Interviewer: The target is a bacterial nuclear transport factor 2 family protein.

Target sequence: MKSELRAEVYKVYQSYLDAFNREDLDGINACIEFPLTHIGNGNITVLDKFPLSPTEMKKAKGWHRSDSFEIDIVAMTETKAHLLCRNVRRLREDGSLIEQASVFYAFKKTADGWKMFAISDVVNPAD

Starting minibinder sequence: NNYEIIVELNVLQDIADMQTDEERQEFLELIRKTRKLVRASKYRDSPVNKRLLKTLDQLEKGEKTPEEIDKDLRKISRELKEEAAQ

Modelled complex:
Amino acid sequence: MKSELRAEVYKVYQSYLDAFNREDLDGINACIEFPLTHIGNGNITVLDKFPLSPTEMKKAKGWHRSDSFEIDIVAMTETKAHLLCRNVRRLREDGSLIEQASVFYAFKKTADGWKMFAISDVVNPAD
Amino acid sequence: NNYEIIVELNVLQDIADMQTDEERQEFLELIRKTRKLVRASKYRDSPVNKRLLKTLDQLEKGEKTPEEIDKDLRKISRELKEEAAQ
């Protein structure tokens, strides 16, 4: 029972990562319960759409792919989970490093399954 | 597919240091489930999946500390994600 709930949350997060890597906005949005709260560097934004699509990340940063995910559920109940993804490397097409990020996600259990509803990131530029 | 296996590895990592009799039985059940998923994969003979099967046998026999389990499974998960990305 406890392991099944963890597996459900990890499955949604893995679907989100796969959709992001395929640049599939519909797949990304399917993992999210809107409105989405984004907690950035000193600010909070409540959004009706995902704030940084793969297309926008490619334009803004030259993003090509991400790797080095360290993914852990750090707390959960039957209705809410906190997931931490540490030390994601965001890479250009030539393999050079743009930045590293660690991202906190809050998930809640909805009638349609587990969904993200809040994200807080910490970003360290390469230089 | 590799994503189903990765999900089970993440769960195994989470519960590896939980040591009640019930938690130990759940851990063993997840090892068996993961082995079944690997053996049903068309890539079951790949180097990473052969290594995973050996690691699962070691976990079932109690041959690894929680720290070793975490390290080994995170490495295997990373390799499985890299294969899926290609």

Designer: All structures and effects described here are computed predictions, plausible but unverified by measurement.

Interviewer: Binder E26, in helix 2, hydrogen-bonds to target S3. Should we expect E26Q to improve the binder?

Designer: No, expect a steep decline. The variant has no reliable bound pose. Glutamine keeps the size and can still hydrogen-bond, so the negative charge may matter.

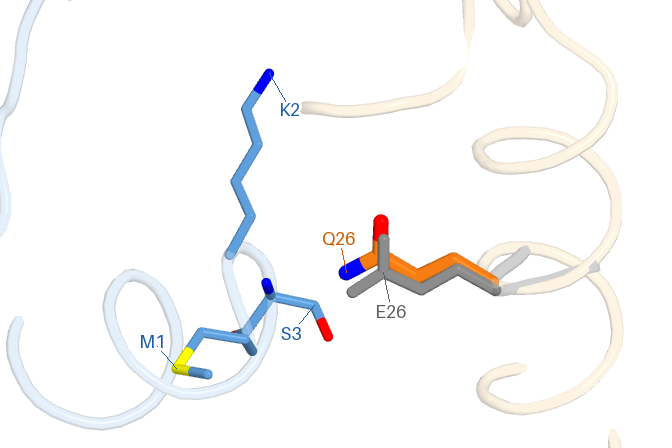
Binder E26Q overlaid on the earlier pose, with the old side chain gray, the new one orange and target M1, K2 and S3 blue. Throughout, dashed lines are the polar contacts of just the one model drawn; the text counts only contacts that most of the models share.

Interviewer: Binder I6, in helix 1, only grazes target Q14. Is I6T favourable?

Designer: No, it is predicted to be unfavourable, and the binder's placement becomes uncertain. So faint a contact hardly explains that, though threonine may support the helix less well.

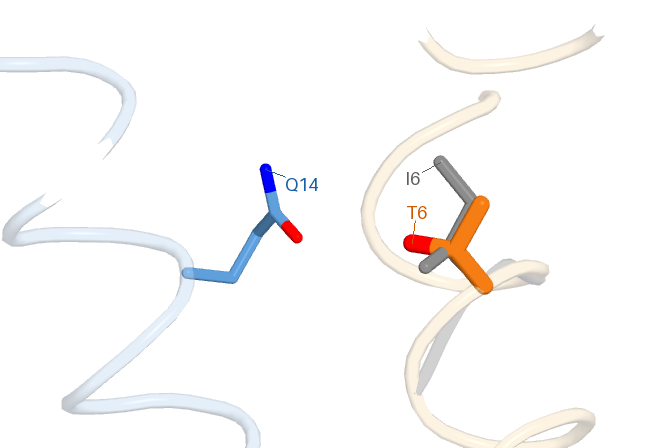
Binder I6T beside target Q14.

Interviewer: Binder Q13, in helix 1, has no lasting target contact. Is binding preserved, improved or reduced following Q13R?

Designer: Improved, in the prediction, so Q13R enters the working design. Arginine forms a salt bridge with target D72 and a hydrogen bond to the backbone of target I71. Its reach and positive charge probably suit this acidic strand.

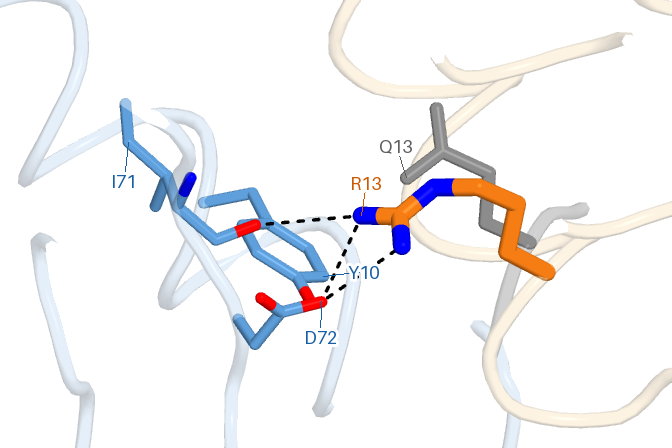
Binder Q13R with target Y10, I71 and D72.

Interviewer: Binder Y3, early in helix 1, rests against target Q14 and D18. Does Y3R make the binder stick better?

Designer: No, predicted binding stays roughly where it was, and Y3 remains. Arginine makes a salt bridge with target D18 but leaves Q14, so gain and loss may cancel.

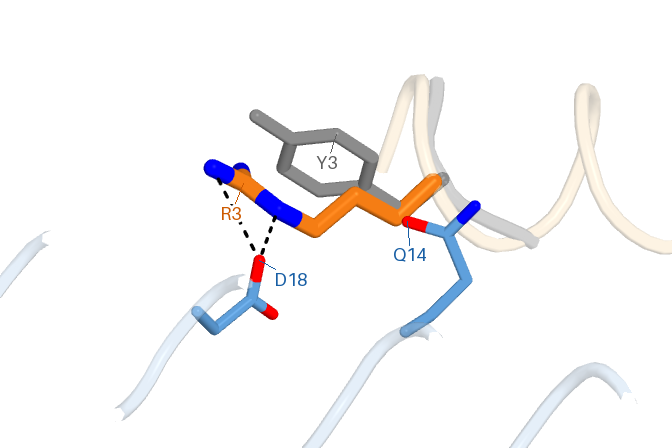
Binder Y3R with target Q14 and D18.

Interviewer: Binder K81, in helix 4, hydrogen-bonds to the backbone of target F69. Should we expect an improvement from K81Y?

Designer: Yes, improvement is expected, and K81Y joins the working design. Tyrosine lies against target Q14, L17 and F69 and hydrogen-bonds to Q14. Its ring probably covers this partly hydrophobic patch better than lysine does.

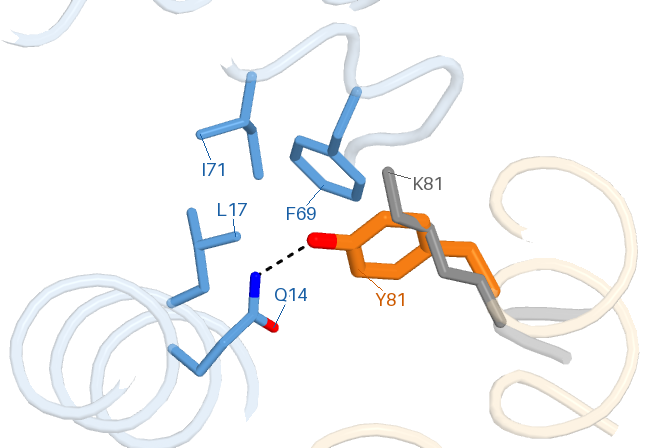
Binder K81Y with target Q14, L17, F69 and I71.

Interviewer: Binder R74, in helix 4, forms salt bridges with target E70 and D72. Is R74H a favourable change?

Designer: No, it is predicted to be strongly unfavourable. No dependable pose emerges. Histidine is shorter and mostly neutral, so it probably cannot sustain those bridges.

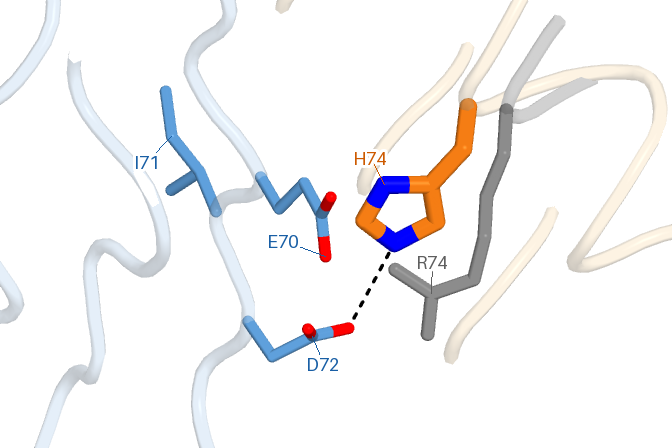
Binder R74H with target E70, I71 and D72.

Interviewer: Binder D14, in helix 1, has a salt bridge to target R6 and a hydrogen bond to target Y10. Binder Y81 touches target Q14, L17 and F69. How does binding fare with D14F and Y81M together?

Designer: Predicted binding is greatly reduced, with no convincing complex. Both substitutions remove polar groups that contact the target, but this variant cannot apportion the blame.

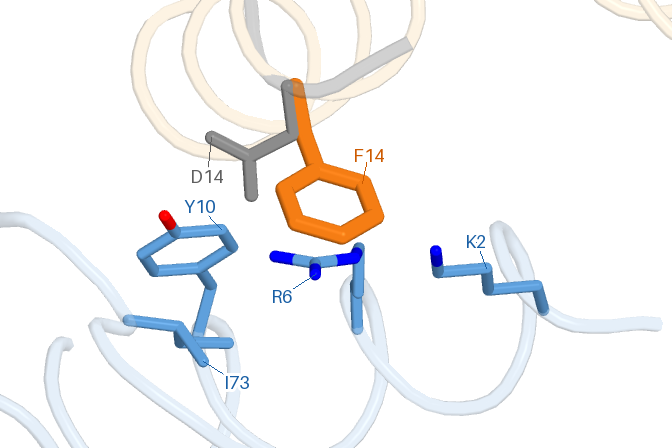
Binder D14F overlaid on the earlier pose, with target K2, R6, Y10 and I73.

Interviewer: Does D14Q, replacing that same partner of target R6 and Y10, make the binder hold more tightly?

Designer: No, modelled binding is much worse. Glutamine hydrogen-bonds to both residues and to the backbone of target I73, but loses the salt bridge. Elsewhere, binder E26 gains contact with target M1, while binder R78 loses its bridge to target E70. Neutral hydrogen bonds seem a poor replacement for charge pairing.

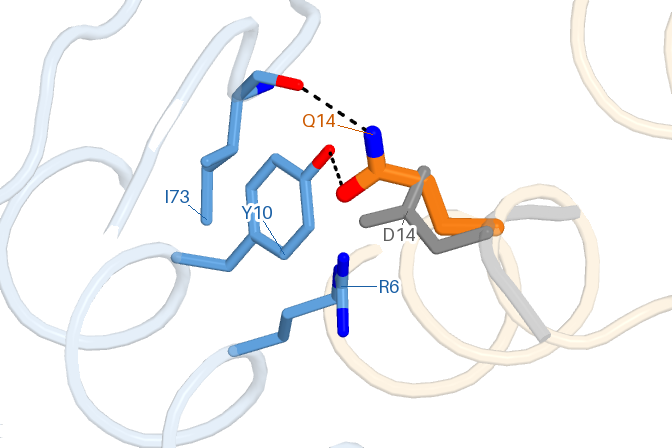
Binder D14Q with target R6, Y10 and I73.

Interviewer: Binder E26 sits against target S3 and hydrogen-bonds to it. If we introduce E26A, should the binder improve?

Designer: No, expect a large decline. Alanine only brushes that serine and has no side-chain hydrogen-bond acceptor, which probably accounts for the loss.

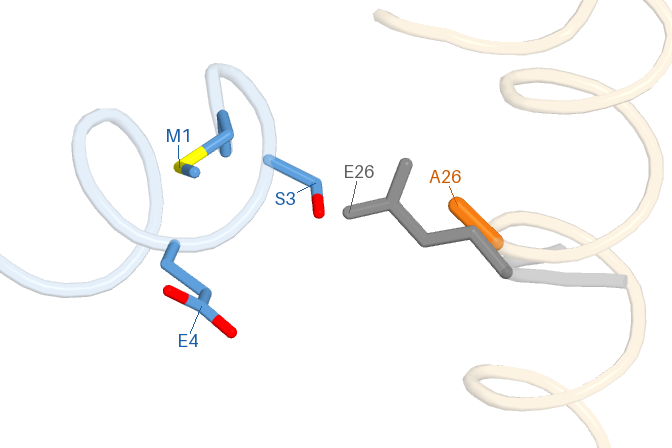
Binder E26A with target M1, S3 and E4.

Interviewer: Binder Y3 leans on target D18, and binder E26 on target S3. Is combining Y3H with E26L favourable?

Designer: No, the prediction is highly unfavourable, and the binder cannot be placed reliably. Leucine cannot keep the hydrogen bond to target S3, but either substitution could contribute.

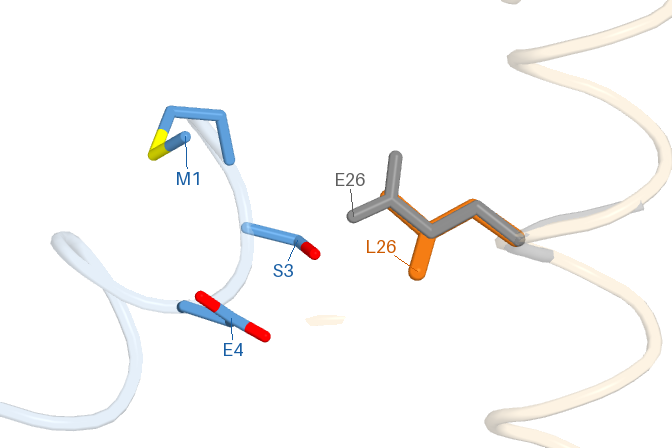
Binder E26L from the paired substitution, overlaid on the earlier pose with target M1, S3 and E4.

Interviewer: Binder V7, in helix 1, nestles among target A7, Y10, K11 and Q14. Does V7S preserve, improve or reduce binding?

Designer: It sharply reduces predicted binding. Serine retains only target Y10 and K11. Binder E4 gains a salt bridge to target K11 and binder I6 meets target Q14, while binder R78 loses its bridge to target E70. A smaller, polar side chain probably leaves valine's hydrophobic niche poorly filled.

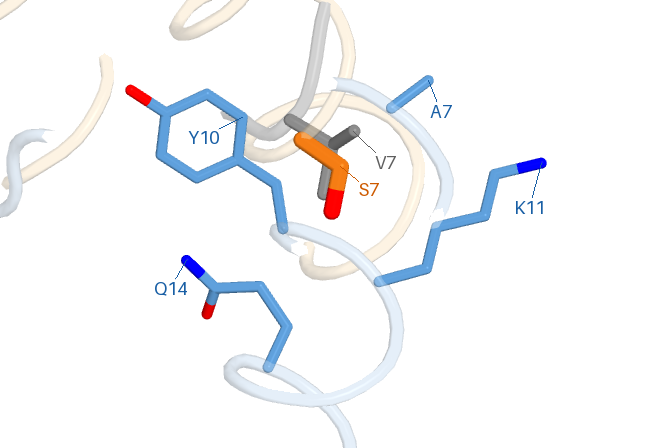
Binder V7S with target A7, Y10, K11 and Q14.

Interviewer: Does E26L alone, replacing the binder's hydrogen-bond partner for target S3, make it stick better?

Designer: No, computed binding is far worse, again without a trustworthy pose. E26L is therefore damaging even without Y3H. Together with the glutamine and alanine variants, this suggests that the carboxylate itself matters.

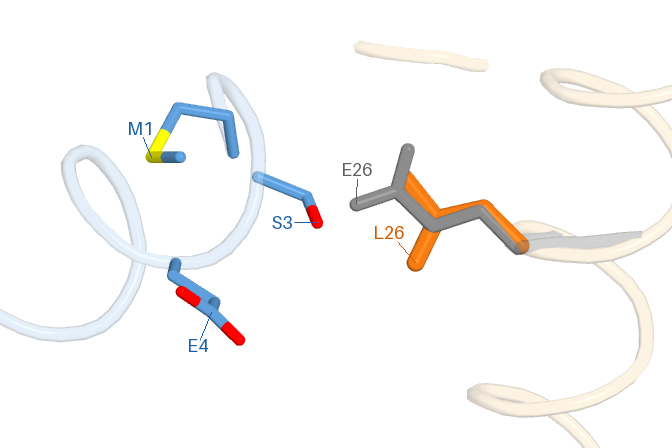
Binder E26L overlaid on the earlier pose, with target M1, S3 and E4.

Interviewer: Binder R74 pairs with target E70 and D72. Should we expect R74V to help?

Designer: No, expect a major decline. Valine touches target E70, but both salt bridges disappear. As with histidine, the likely problem is lost reach and positive charge.

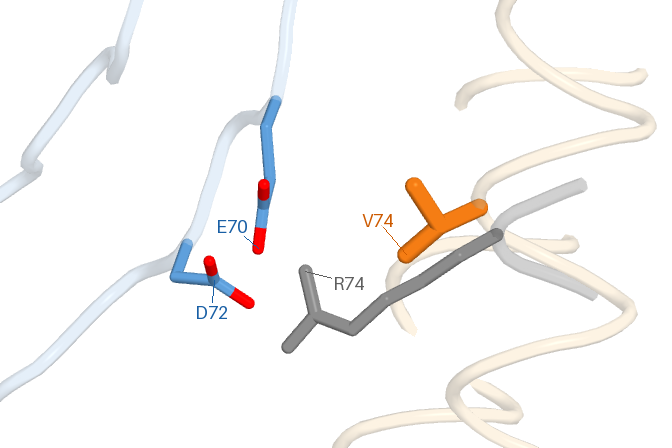
Binder R74V with target E70 and D72.

Interviewer: Binder D14 engages target R6 and Y10. Is D14F favourable by itself?

Designer: No, it is predicted to be very unfavourable even with binder Y81 intact. The bound arrangement is unresolved. A bulky, uncharged ring presumably fits this polar site badly.

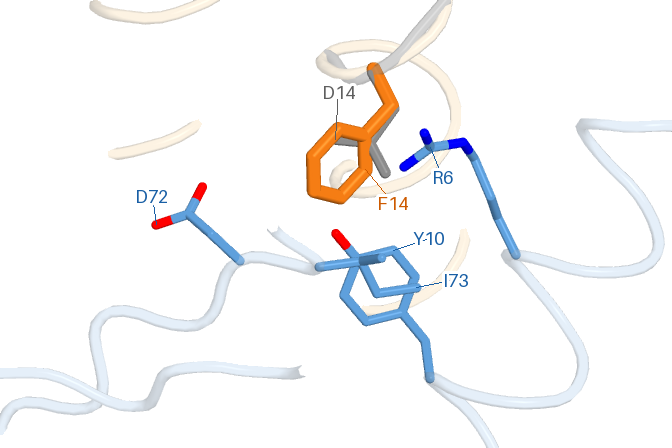
Binder D14F overlaid on the earlier pose, with target R6, Y10, D72 and I73.

Interviewer: At that same contact with target R6 and Y10, is binding preserved, improved or reduced following D14M?

Designer: Greatly reduced, according to the prediction, with no settled pose. Methionine is flexible but fares poorly like phenylalanine and glutamine, pointing to the missing negative charge as the shared cause.

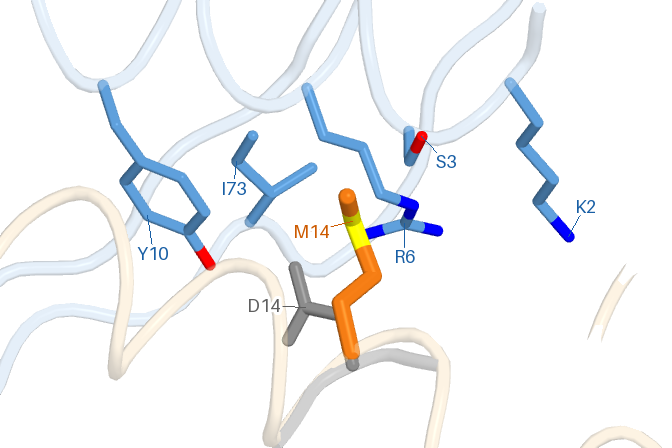
Binder D14M overlaid on the earlier pose, with target K2, S3, R6, Y10 and I73.

Interviewer: Binder E4 in helix 1 and A85 in helix 4 make no consistent target contact. Do E4D and A85N together make the binder stick better?

Designer: Yes, they improve predicted binding, and both enter the working design. Binder D4 forms a salt bridge with target K11, and binder N85 just skims target N21. Like-charge proximity disappears between binder K33 and target K11 but appears between binder R74 and target R86. The shorter acid may meet the lysine better, although neither substitution can be credited separately.

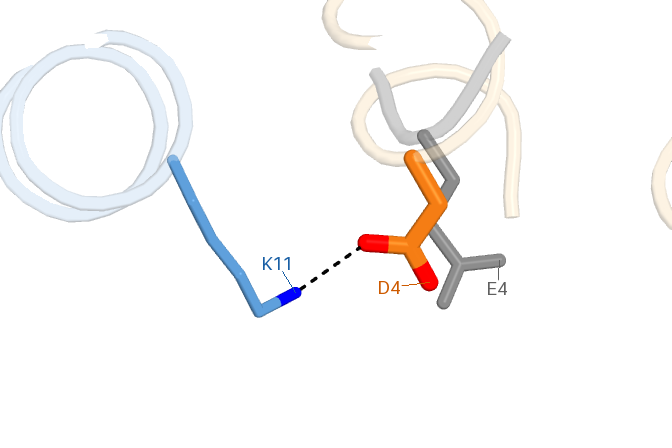
Binder E4D beside target K11.

Interviewer: Which design comes out best overall?

Designer: The one carrying E4D, Q13R, K81Y and A85N. It is predicted to bind far better than the start, with a confidently modelled interface.

Its sequence: NNYDIIVELNVLRDIADMQTDEERQEFLELIRKTRKLVRASKYRDSPVNKRLLKTLDQLEKGEKTPEEIDKDLRKISRELYEEANQ

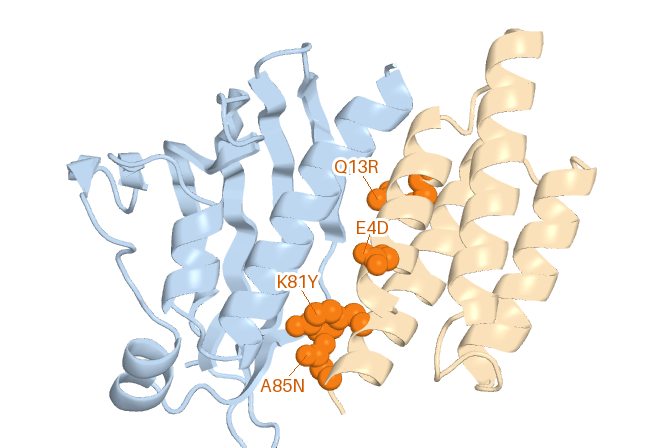
The whole final complex, with the target pale blue, the binder pale orange and side chains that differ from the start as orange spheres.

Interviewer: What does this target want from a binder?

Designer: The predictions favour matched charges and hydrogen bonds around a compact hydrophobic contact. On the binder, that means acidic D14 facing target R6 and Y10, acidic E26 facing target S3, and long, positive R13 and R74 reaching the strand around target D72. Binder D4 also pairs with target K11, though its benefit is seen only alongside N85.

For packing, they favour nonpolar V7 on the binder against target A7 and Y10, and an aromatic at binder position 81. In the best design, that tyrosine rests on target F69 and hydrogen-bonds to target N21. Binder N10 and V11 also contact target Y10, but no variant probes them. Binder position 3 tolerates arginine, while position 6 prefers isoleucine to threonine. Above all, the predictions argue against removing the charge at binder positions 14, 26 or 74, or making position 7 small and polar.